Mutational analysis of a minibinder against prefoldin subunit 4

The target is prefoldin subunit 4, with the sequence: MASVSVSRGNAGSDEKEDVNITFEDQQKINKFARQTNKIAEIEEEIKSKKKQLQNIQDASDELELADEDDPIPYPLIGEVFVYQTAEGALKLLEEMKTELEGDISQLDEETVSIKEVLGQLKVQLYAKFGNNINLEMDED

The starting minibinder has the sequence: EREREERDERLAKIASALFVVEASKLGNESELEKLAREFFKFMREQGLEKFPEARELLRELFEKYLQ

Folding the sequences together gives this model.
Amino acid sequence: MASVSVSRGNAGSDEKEDVNITFEDQQKINKFARQTNKIAEIEEEIKSKKKQLQNIQDASDELELADEDDPIPYPLIGEVFVYQTAEGALKLLEEMKTELEGDISQLDEETVSIKEVLGQLKVQLYAKFGNNINLEMDED
Amino acid sequence: EREREERDERLAKIASALFVVEASKLGNESELEKLAREFFKFMREQGLEKFPEARELLRELFEKYLQ
Repeated sequence: MASVSVSRGNAGSDEKEDVNITFEDQQKINKFARQTNKIAEIEEEIKSKKKQLQNIQDASDELELADEDDPIPYPLIGEVFVYQTAEGALKLLEEMKTELEGDISQLDEETVSIKEVLGQLKVQLYAKFGNNINLEMDED
Repeated sequence: EREREERDERLAKIASALFVVEASKLGNESELEKLAREFFKFMREQGLEKFPEARELLRELFEKYLQ
């Protein structure tokens, strides 16, 4: 999780031109923190979906090695398990793989958009606060 | 003996993946819990819970639905 901090020693309290930390400045700081957290959440979701995709691919590979006459168990609500043909199971796995690939692509596009916003906010905040603001990820 | 172990390992991977496929179609927590219970029961009855990928998935399902 990224963190943001601003030194209070550089802020005046009664500036009419908002030379110090204004409400708008606080909104930008908060947005930076929210968007940084959002991208971290998306990256974890991508990692999880990539793991699922690998598991789907591994299962498909194993299914191709199975005897074509072996029944393939498939869970259904209301029943313990039913059996699928190897071809039927492969089709189901391929459909899921395609869905996961689409999900990952959408999430990647969202991270690109968020990174553009973060870059703009970073420039604006550093331009105003210089050394008095820390936009570093996870200051130890 | 080894051939049976290898077949069971393949089945564990395949069944776990197909569980994920079926679970992805459900939007209802009650249906997901029921599916997870049936999957857990099936895997234990078939002796498939010992394989690594199945074990990880079954642990997650047990913690979420079967405690």

All structures and effects on binding described here come from computation, not from experiment.

With A15K and E22Y introduced, predicted affinity falls sharply below that of the starting design, which serves as the reference until a candidate improves on it. In the reference, binder Glu22 hydrogen-bonds to target Tyr74 and packs against Tyr74 and Pro75, while binder Ala15 grazes target Pro73. A tyrosine may be too large for this space, but the candidate cannot be placed reliably on the target, so its contacts are unknown.

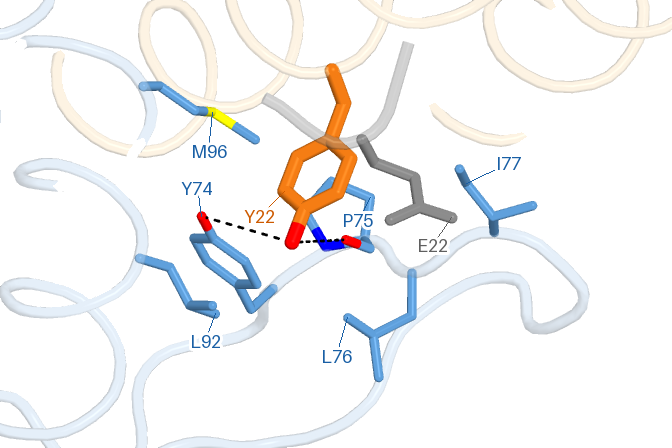
E22Y near target Tyr74, Pro75 and Ile77, with the old side chain gray, the new one orange and target residues blue. In every panel, a dashed line is a polar contact in that particular model; the discussion ignores those that don't recur across predictions.

With I14V, F39L and E53F applied, binding is expected to be reduced. Binder Ile14 originally rests on target Glu62 and Leu63, Phe39 on target Phe81, and Glu53 on target Asn55. No dependable complex emerges; shrinking two hydrophobic side chains plausibly loosens the fit.

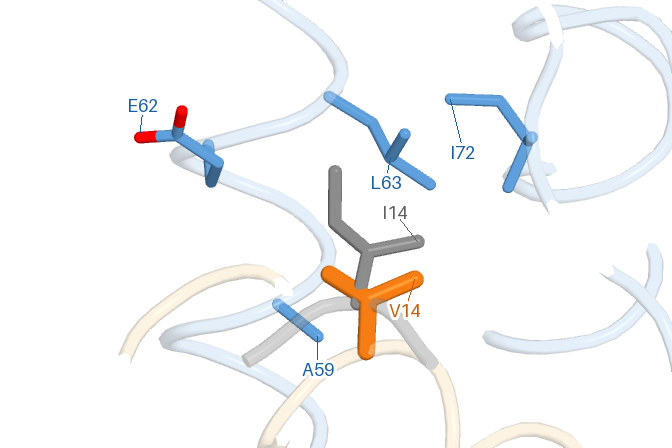
I14V beside target Ala59, Glu62, Leu63 and Ile72.

The combination of R10L, K13H and S24E appears detrimental to modelled binding. It replaces both basic binder residues that lie against target Glu62, including the salt-bridging Lys13, and puts a charge where Ser24 meets the target's nonpolar Met96. Either change could be costly, and the binding mode is unresolved.

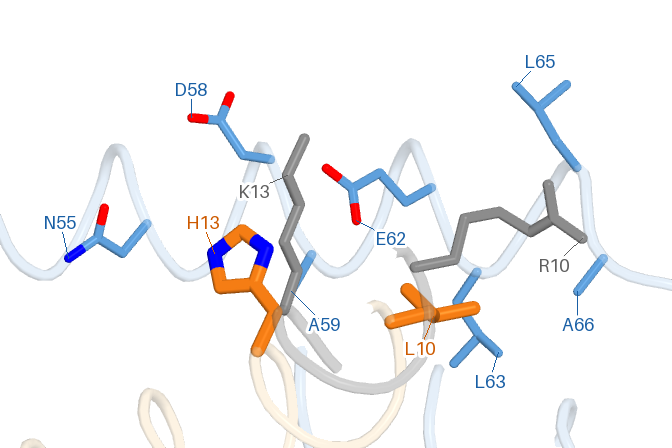
K13H and R10L near target Asp58, Glu62 and Ala66.

The predicted affinity of the E38Y, F39D, F42L and E53D candidate is far lower than that of the reference. Binder Phe39 and Phe42, on helix 2, normally pack against target Phe81. Disrupting this aromatic cluster, especially with a charged aspartate, is a likely cause, although there is no trustworthy structure to support the idea.

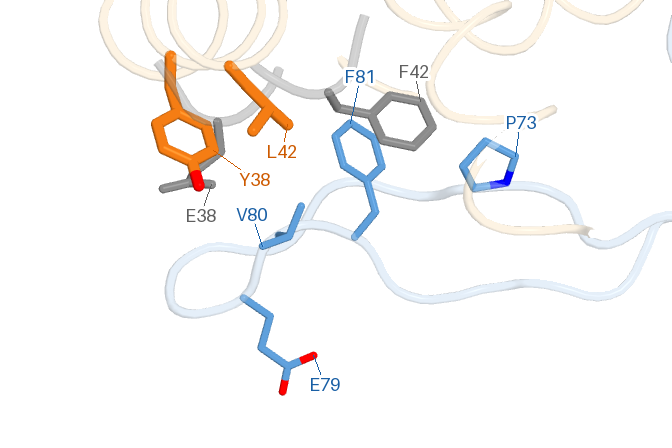
E38Y and F42L overlaid on the reference pose, with target Pro73, Glu79, Val80 and Phe81.

Against the target, K13I with K34Q makes for a better predicted binder. In helix 1, Ile13 gives up the lysine's salt bridge to target Glu62 but packs across Asp58, Ala59 and Glu62, and binder Arg10 takes over the bridge. In helix 2, Gln34 and Leu35 now lean on target Ile77. The gain may reflect broader packing with the charge pairing preserved. Both mutations enter the reference.

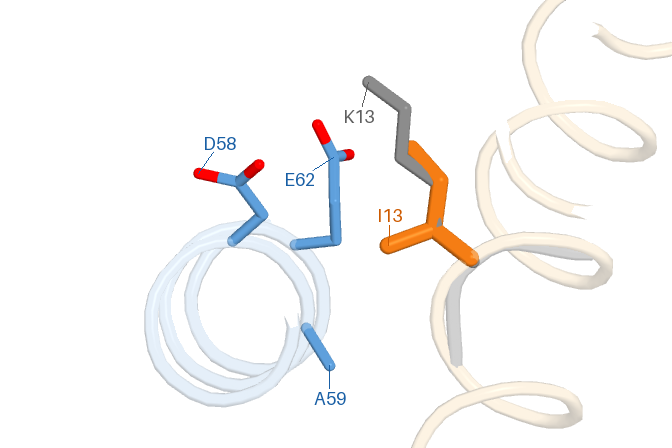
K13I beside target Asp58, Ala59 and Glu62.

Applied to this binder, E22A, N28A and E38L are predicted to be beneficial. Binder Glu38 only skims the target, whereas Leu38 packs against target Pro75, Glu79, Val80 and Phe81. Leucine probably suits this largely nonpolar strand surface better than an acid close to another acid. Binder Ala22 loses the side-chain hydrogen bond but still packs against target Tyr74 and Pro75, and binder Leu18 gains contact with target Leu92. Loop position 28 stays off the interface. All three mutations are carried forward.

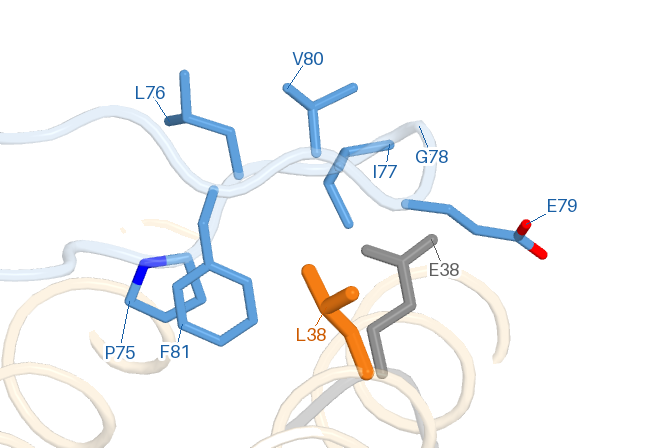
E38L with target Pro75 through Phe81.

With A15Q, V20Q and L26V introduced, computed affinity drops steeply. In the reference, binder Ala15 has no stable contact, Val20 brushes target Gln52 and Met96, and loop residue Leu26 sits against target Ile77. A shorter valine might not reach Ile77, but the candidate's placement is too uncertain to tell.

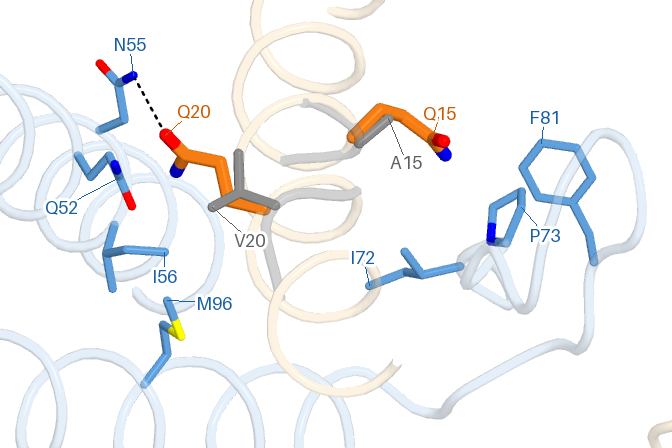
V20Q and A15Q with target Gln52, Pro73 and Met96.

With K41R and Q46N applied, predicted binding is roughly maintained, and the reference stands. Neither original helix 2 residue holds a steady contact. Binder Arg41 just reaches target Glu79 and Asn46 finds no partner, consistent with so little change.

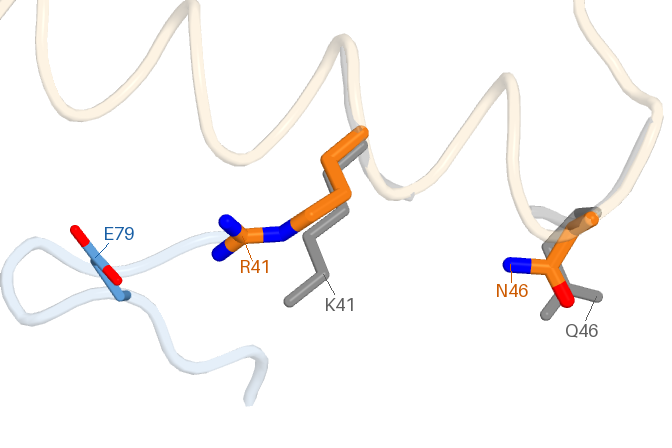
K41R and Q46N with target Glu79.

Together, R10Y, Q34K and L38A appear highly detrimental to computed binding. Tyrosine cannot reproduce the salt bridge from binder Arg10 to target Glu62, and alanine is probably too short to cover the target patch around Pro75 and Phe81. Binder position 34 also reverts to lysine from the glutamine that packs against target Ile77. The candidate has no well-defined pose, and these effects cannot be separated.

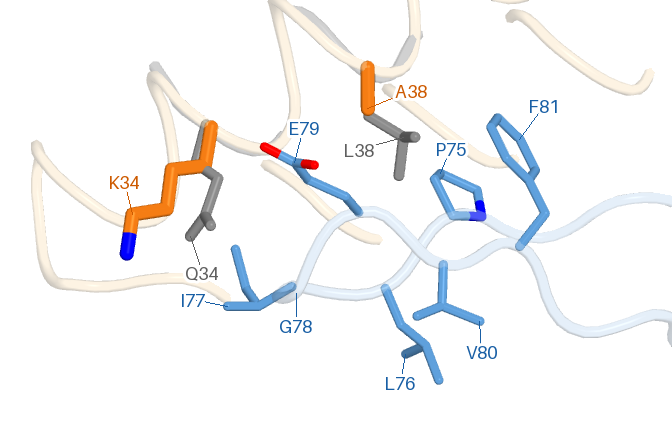
L38A and Q34K overlaid on the reference pose, with target Pro75 through Phe81.

Compared with the reference, the A15Q, K41R and E53V candidate has higher predicted affinity. None of these positions has a steady contact beforehand. Binder Gln15 now packs against target Pro73 and hydrogen-bonds to its backbone, Arg41 forms a salt bridge with target Glu79, and Val53 lightly touches target Asn55. Binder Glu31 also gains packing on target Ile77. These additions seem to outweigh the losses: binder Arg10 no longer bridges to target Glu62 or packs on Ala66, and binder Leu11 loses its packing on target Pro73. K41R made little difference alongside Q46N, so its value may depend on context. This candidate becomes the reference.

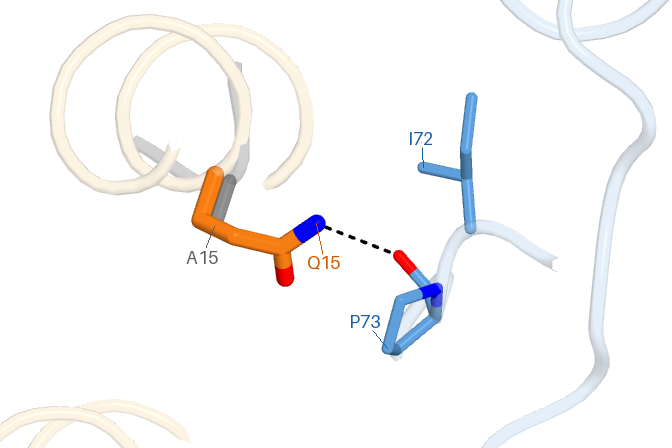
A15Q beside target Ile72 and Pro73.

Against the target, E9R with V20Q makes for a binder of about the same predicted strength, and neither mutation is adopted. Binder Arg9 adds a salt bridge to target Glu62, while Gln20, like the valine it replaces, makes only glancing contacts around target Gln52 and Met96. The new ion pair may barely repay the cost of shedding water.

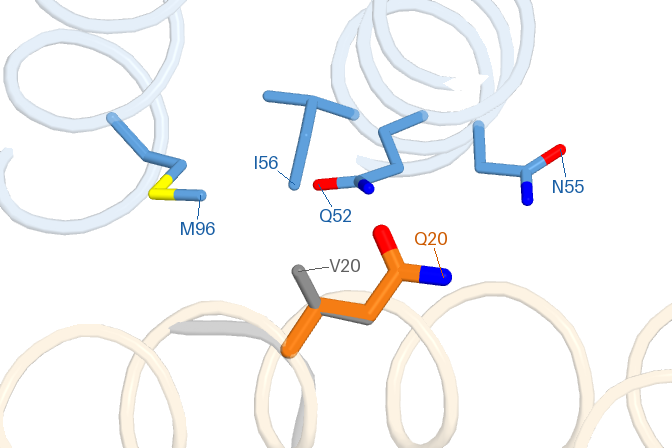
V20Q near target Gln52, Asn55, Ile56 and Met96.

Applied together, R10Y, A17L, F19Y and V21I are predicted to be very harmful to binding. In the reference, binder Ala17 fits against target Ile56 and Val21 against target Tyr74, Leu92 and Met96; Arg10 rests on target Glu62 and Phe19 grazes target Pro75. Extra bulk at positions 17 and 21 could hold helix 1 away from the target's helices, though no reliable arrangement is found.

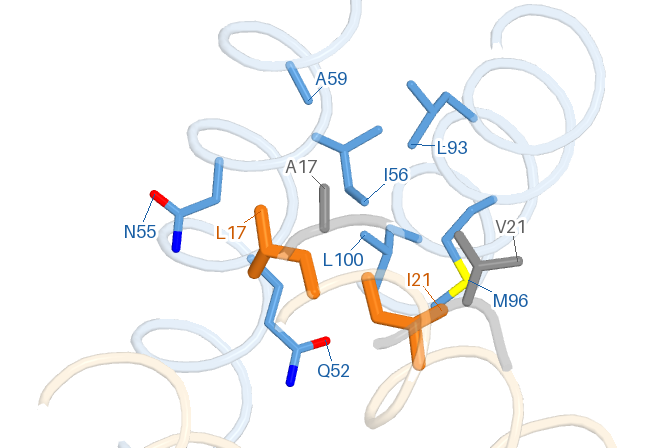
V21I and A17L overlaid on the reference pose, near target Ile56, Leu93 and Met96.

With R10F, K25S and F42Y introduced, modelled affinity falls greatly, and the pose becomes uncertain. The binder loses the positive charge of Arg10 beside target Glu62, and gains a hydroxyl on the Phe42 ring that meets target Pro73 and Phe81. Both changes could be unfavorable. Binder Lys25 has only marginal contact with target Tyr74 and Leu92, but its loss may also matter.

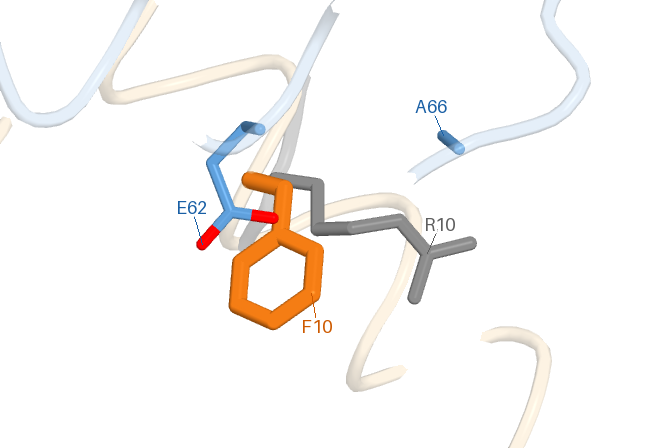
R10F overlaid on the reference pose, with target Glu62 and Ala66.

With R10M, I13T and K25L applied, binding is expected to be much reduced. The binder again loses two positive charges, and a smaller, polar threonine replaces Ile13 over target Asp58, Ala59 and Glu62. Poorer packing and less attraction to this acidic target are reasonable explanations, but the new contacts cannot be assigned.

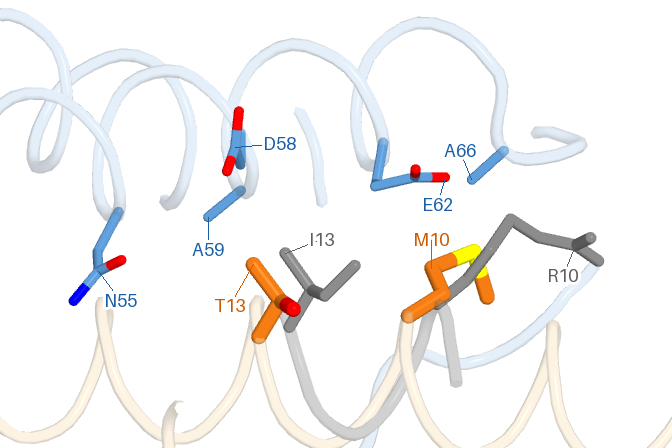
I13T and R10M near target Asp58, Ala59, Glu62 and Ala66.

The set L18F, K25E and E56K appears strongly detrimental to predicted binding. Binder Phe18 keeps the leucine's contacts with target Tyr74 and Leu93 and adds Ile72, Pro73 and Ala89. However, the charge reversal in helix 3 removes the salt bridge from binder Glu56 to target Lys51, binder Glu25 has no stable contact, and binder Ala22 no longer packs on target Pro75. The ring may wedge the surfaces apart, or the charge reversals may overwhelm any benefit from it.

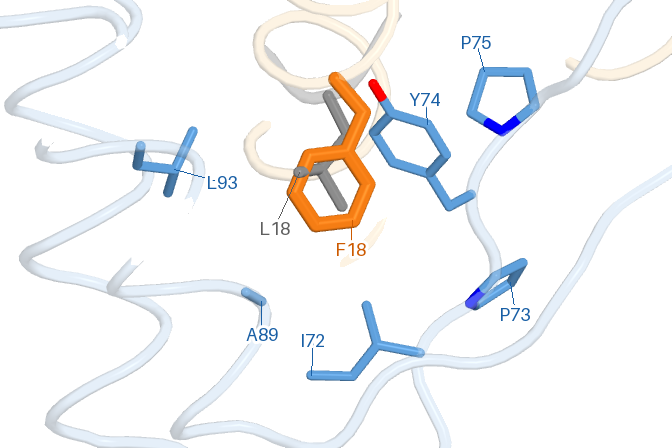
L18F among target Ile72, Pro73, Tyr74, Ala89 and Leu93.

The computed affinity of the I13M, I14V, A17L and L18V candidate is far below that of the reference. These mutations reshape the face of helix 1 that meets target Ile56, Ala59, Leu63, Tyr74 and Leu93, and no convincing complex results. Since all four side chains stay hydrophobic, shape seems to matter here as well as nonpolar character.

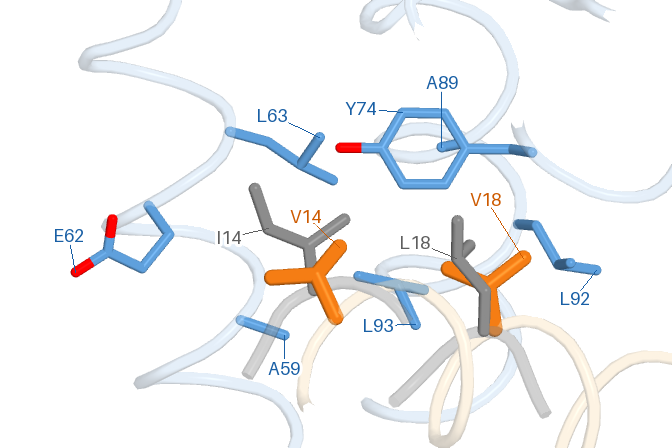
L18V and I14V near target Glu62, Leu63, Tyr74 and Leu93.

Against the target, R7K, A17V, A22F and L35F make for a much worse predicted binder. In the reference, binder Ala22 lies close enough to target Tyr74 for a backbone hydrogen bond, Ala17 abuts target Ile56, and Leu35 rests on target Pro75 and Leu76. Binder Arg7 scarcely reaches target Asp70. Crowding at the three packed sites is a plausible reason why the candidate finds no settled position.

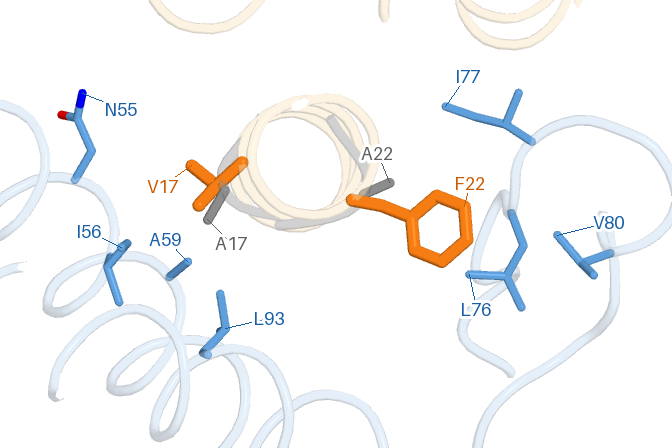
A17V and A22F near target Ile56, Ala59, Leu76 and Ile77.

Applied to this binder, A17V, V21W and Q34L are predicted to weaken binding severely. Binder Gln34 now only brushes target Ile77 and Gly78, so suspicion falls on the larger side chains replacing Ala17, against target Ile56, and Val21, against target Tyr74, Leu92 and Met96. Without a credible pose, a clash remains an inference.

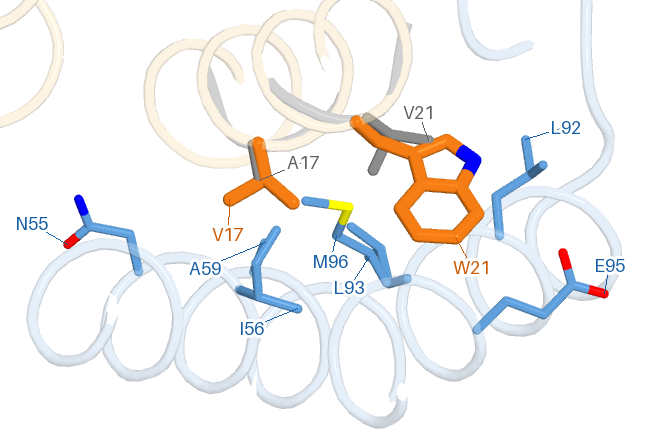
V21W and A17V overlaid on the reference pose, near target Ile56, Leu92 and Met96.

With E9R, V20Q, E29F and M43A introduced, predicted affinity rises, and all four mutations are kept. Binder Arg9 again bridges to target Glu62, and Gln20 remains peripheral. That pair was neutral alone, which implicates E29F or M43A, yet neither helix 2 position holds a target contact before or after. Direct contacts therefore do not explain the gain. The helices may shift: binder Phe19 now packs against target Pro75 and Phe81, while Leu35 loses packing on target Leu76 and Phe42 on target Pro73. Binder Glu6 also comes close to the like charge of target Glu62.

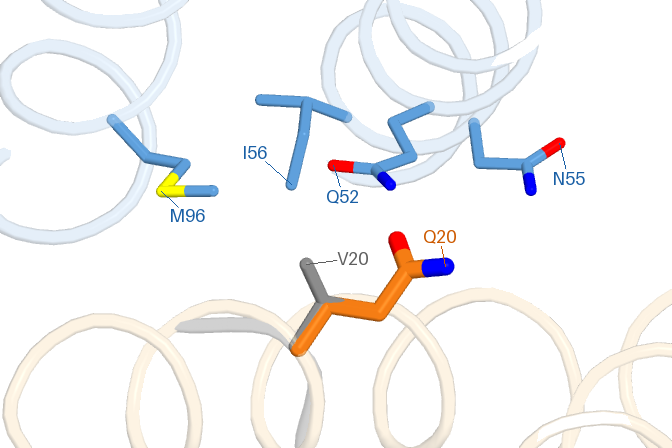
V20Q with target Gln52, Asn55, Ile56 and Met96.

This candidate is the best overall and is predicted to bind far better than the starting design. It carries E9R, K13I, A15Q, V20Q, E22A, N28A, E29F, K34Q, E38L, K41R, M43A and E53V, giving the sequence: EREREERDRRLAIIQSALFQVAASKLGAFSELEQLARLFFRFAREQGLEKFPVARELLRELFEKYLQ

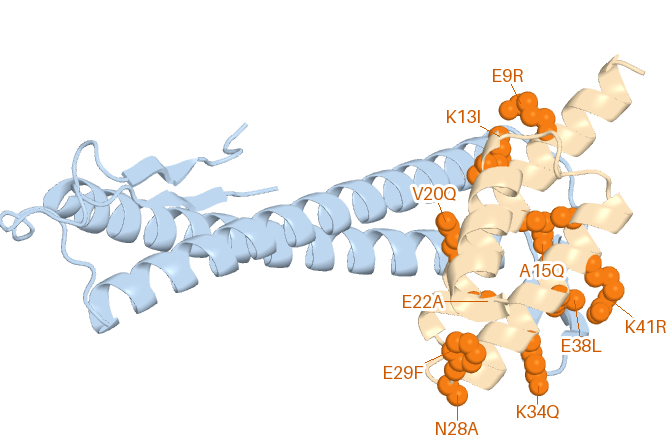
The final complex, with the target pale blue, the binder pale orange and side chains that differ from the start as orange spheres.

Because every candidate combines mutations, the preferences of single positions are inferred. The predictions favor a closely fitted hydrophobic face on binder helix 1, with Ile13 and Ile14 against the target helix around Ala59 and Leu63, and Leu18 and Val21 against target Tyr74, Leu93 and Met96. Binder positions 17 and 22 do best as alanine. The target's strand and loop surface from Pro75 to Phe81 favors larger nonpolar side chains, supplied by binder Phe19, Leu26, Leu35, Leu38 and Phe42. Leu26 looks worth keeping, since both mutations that accompany L26V in its unsuccessful candidate are tolerated later.

Around this core, the predictions favor complementary polar groups: binder arginines at 9 and 10 near target Glu62, Arg41 near target Glu79, Glu56 opposite target Lys51, and Gln15 at the backbone of target Pro73. Every candidate that replaces binder Arg10 or Lys25 fares worse, although the light contacts of Lys25 do not explain why. The changes to avoid in the binder, on these predictions, are added bulk at positions 17 and 21, an aromatic ring at 22, shorter side chains at 14, 18, 26 and 38, loss of phenylalanine at 39 or 42, and charge reversal at 56.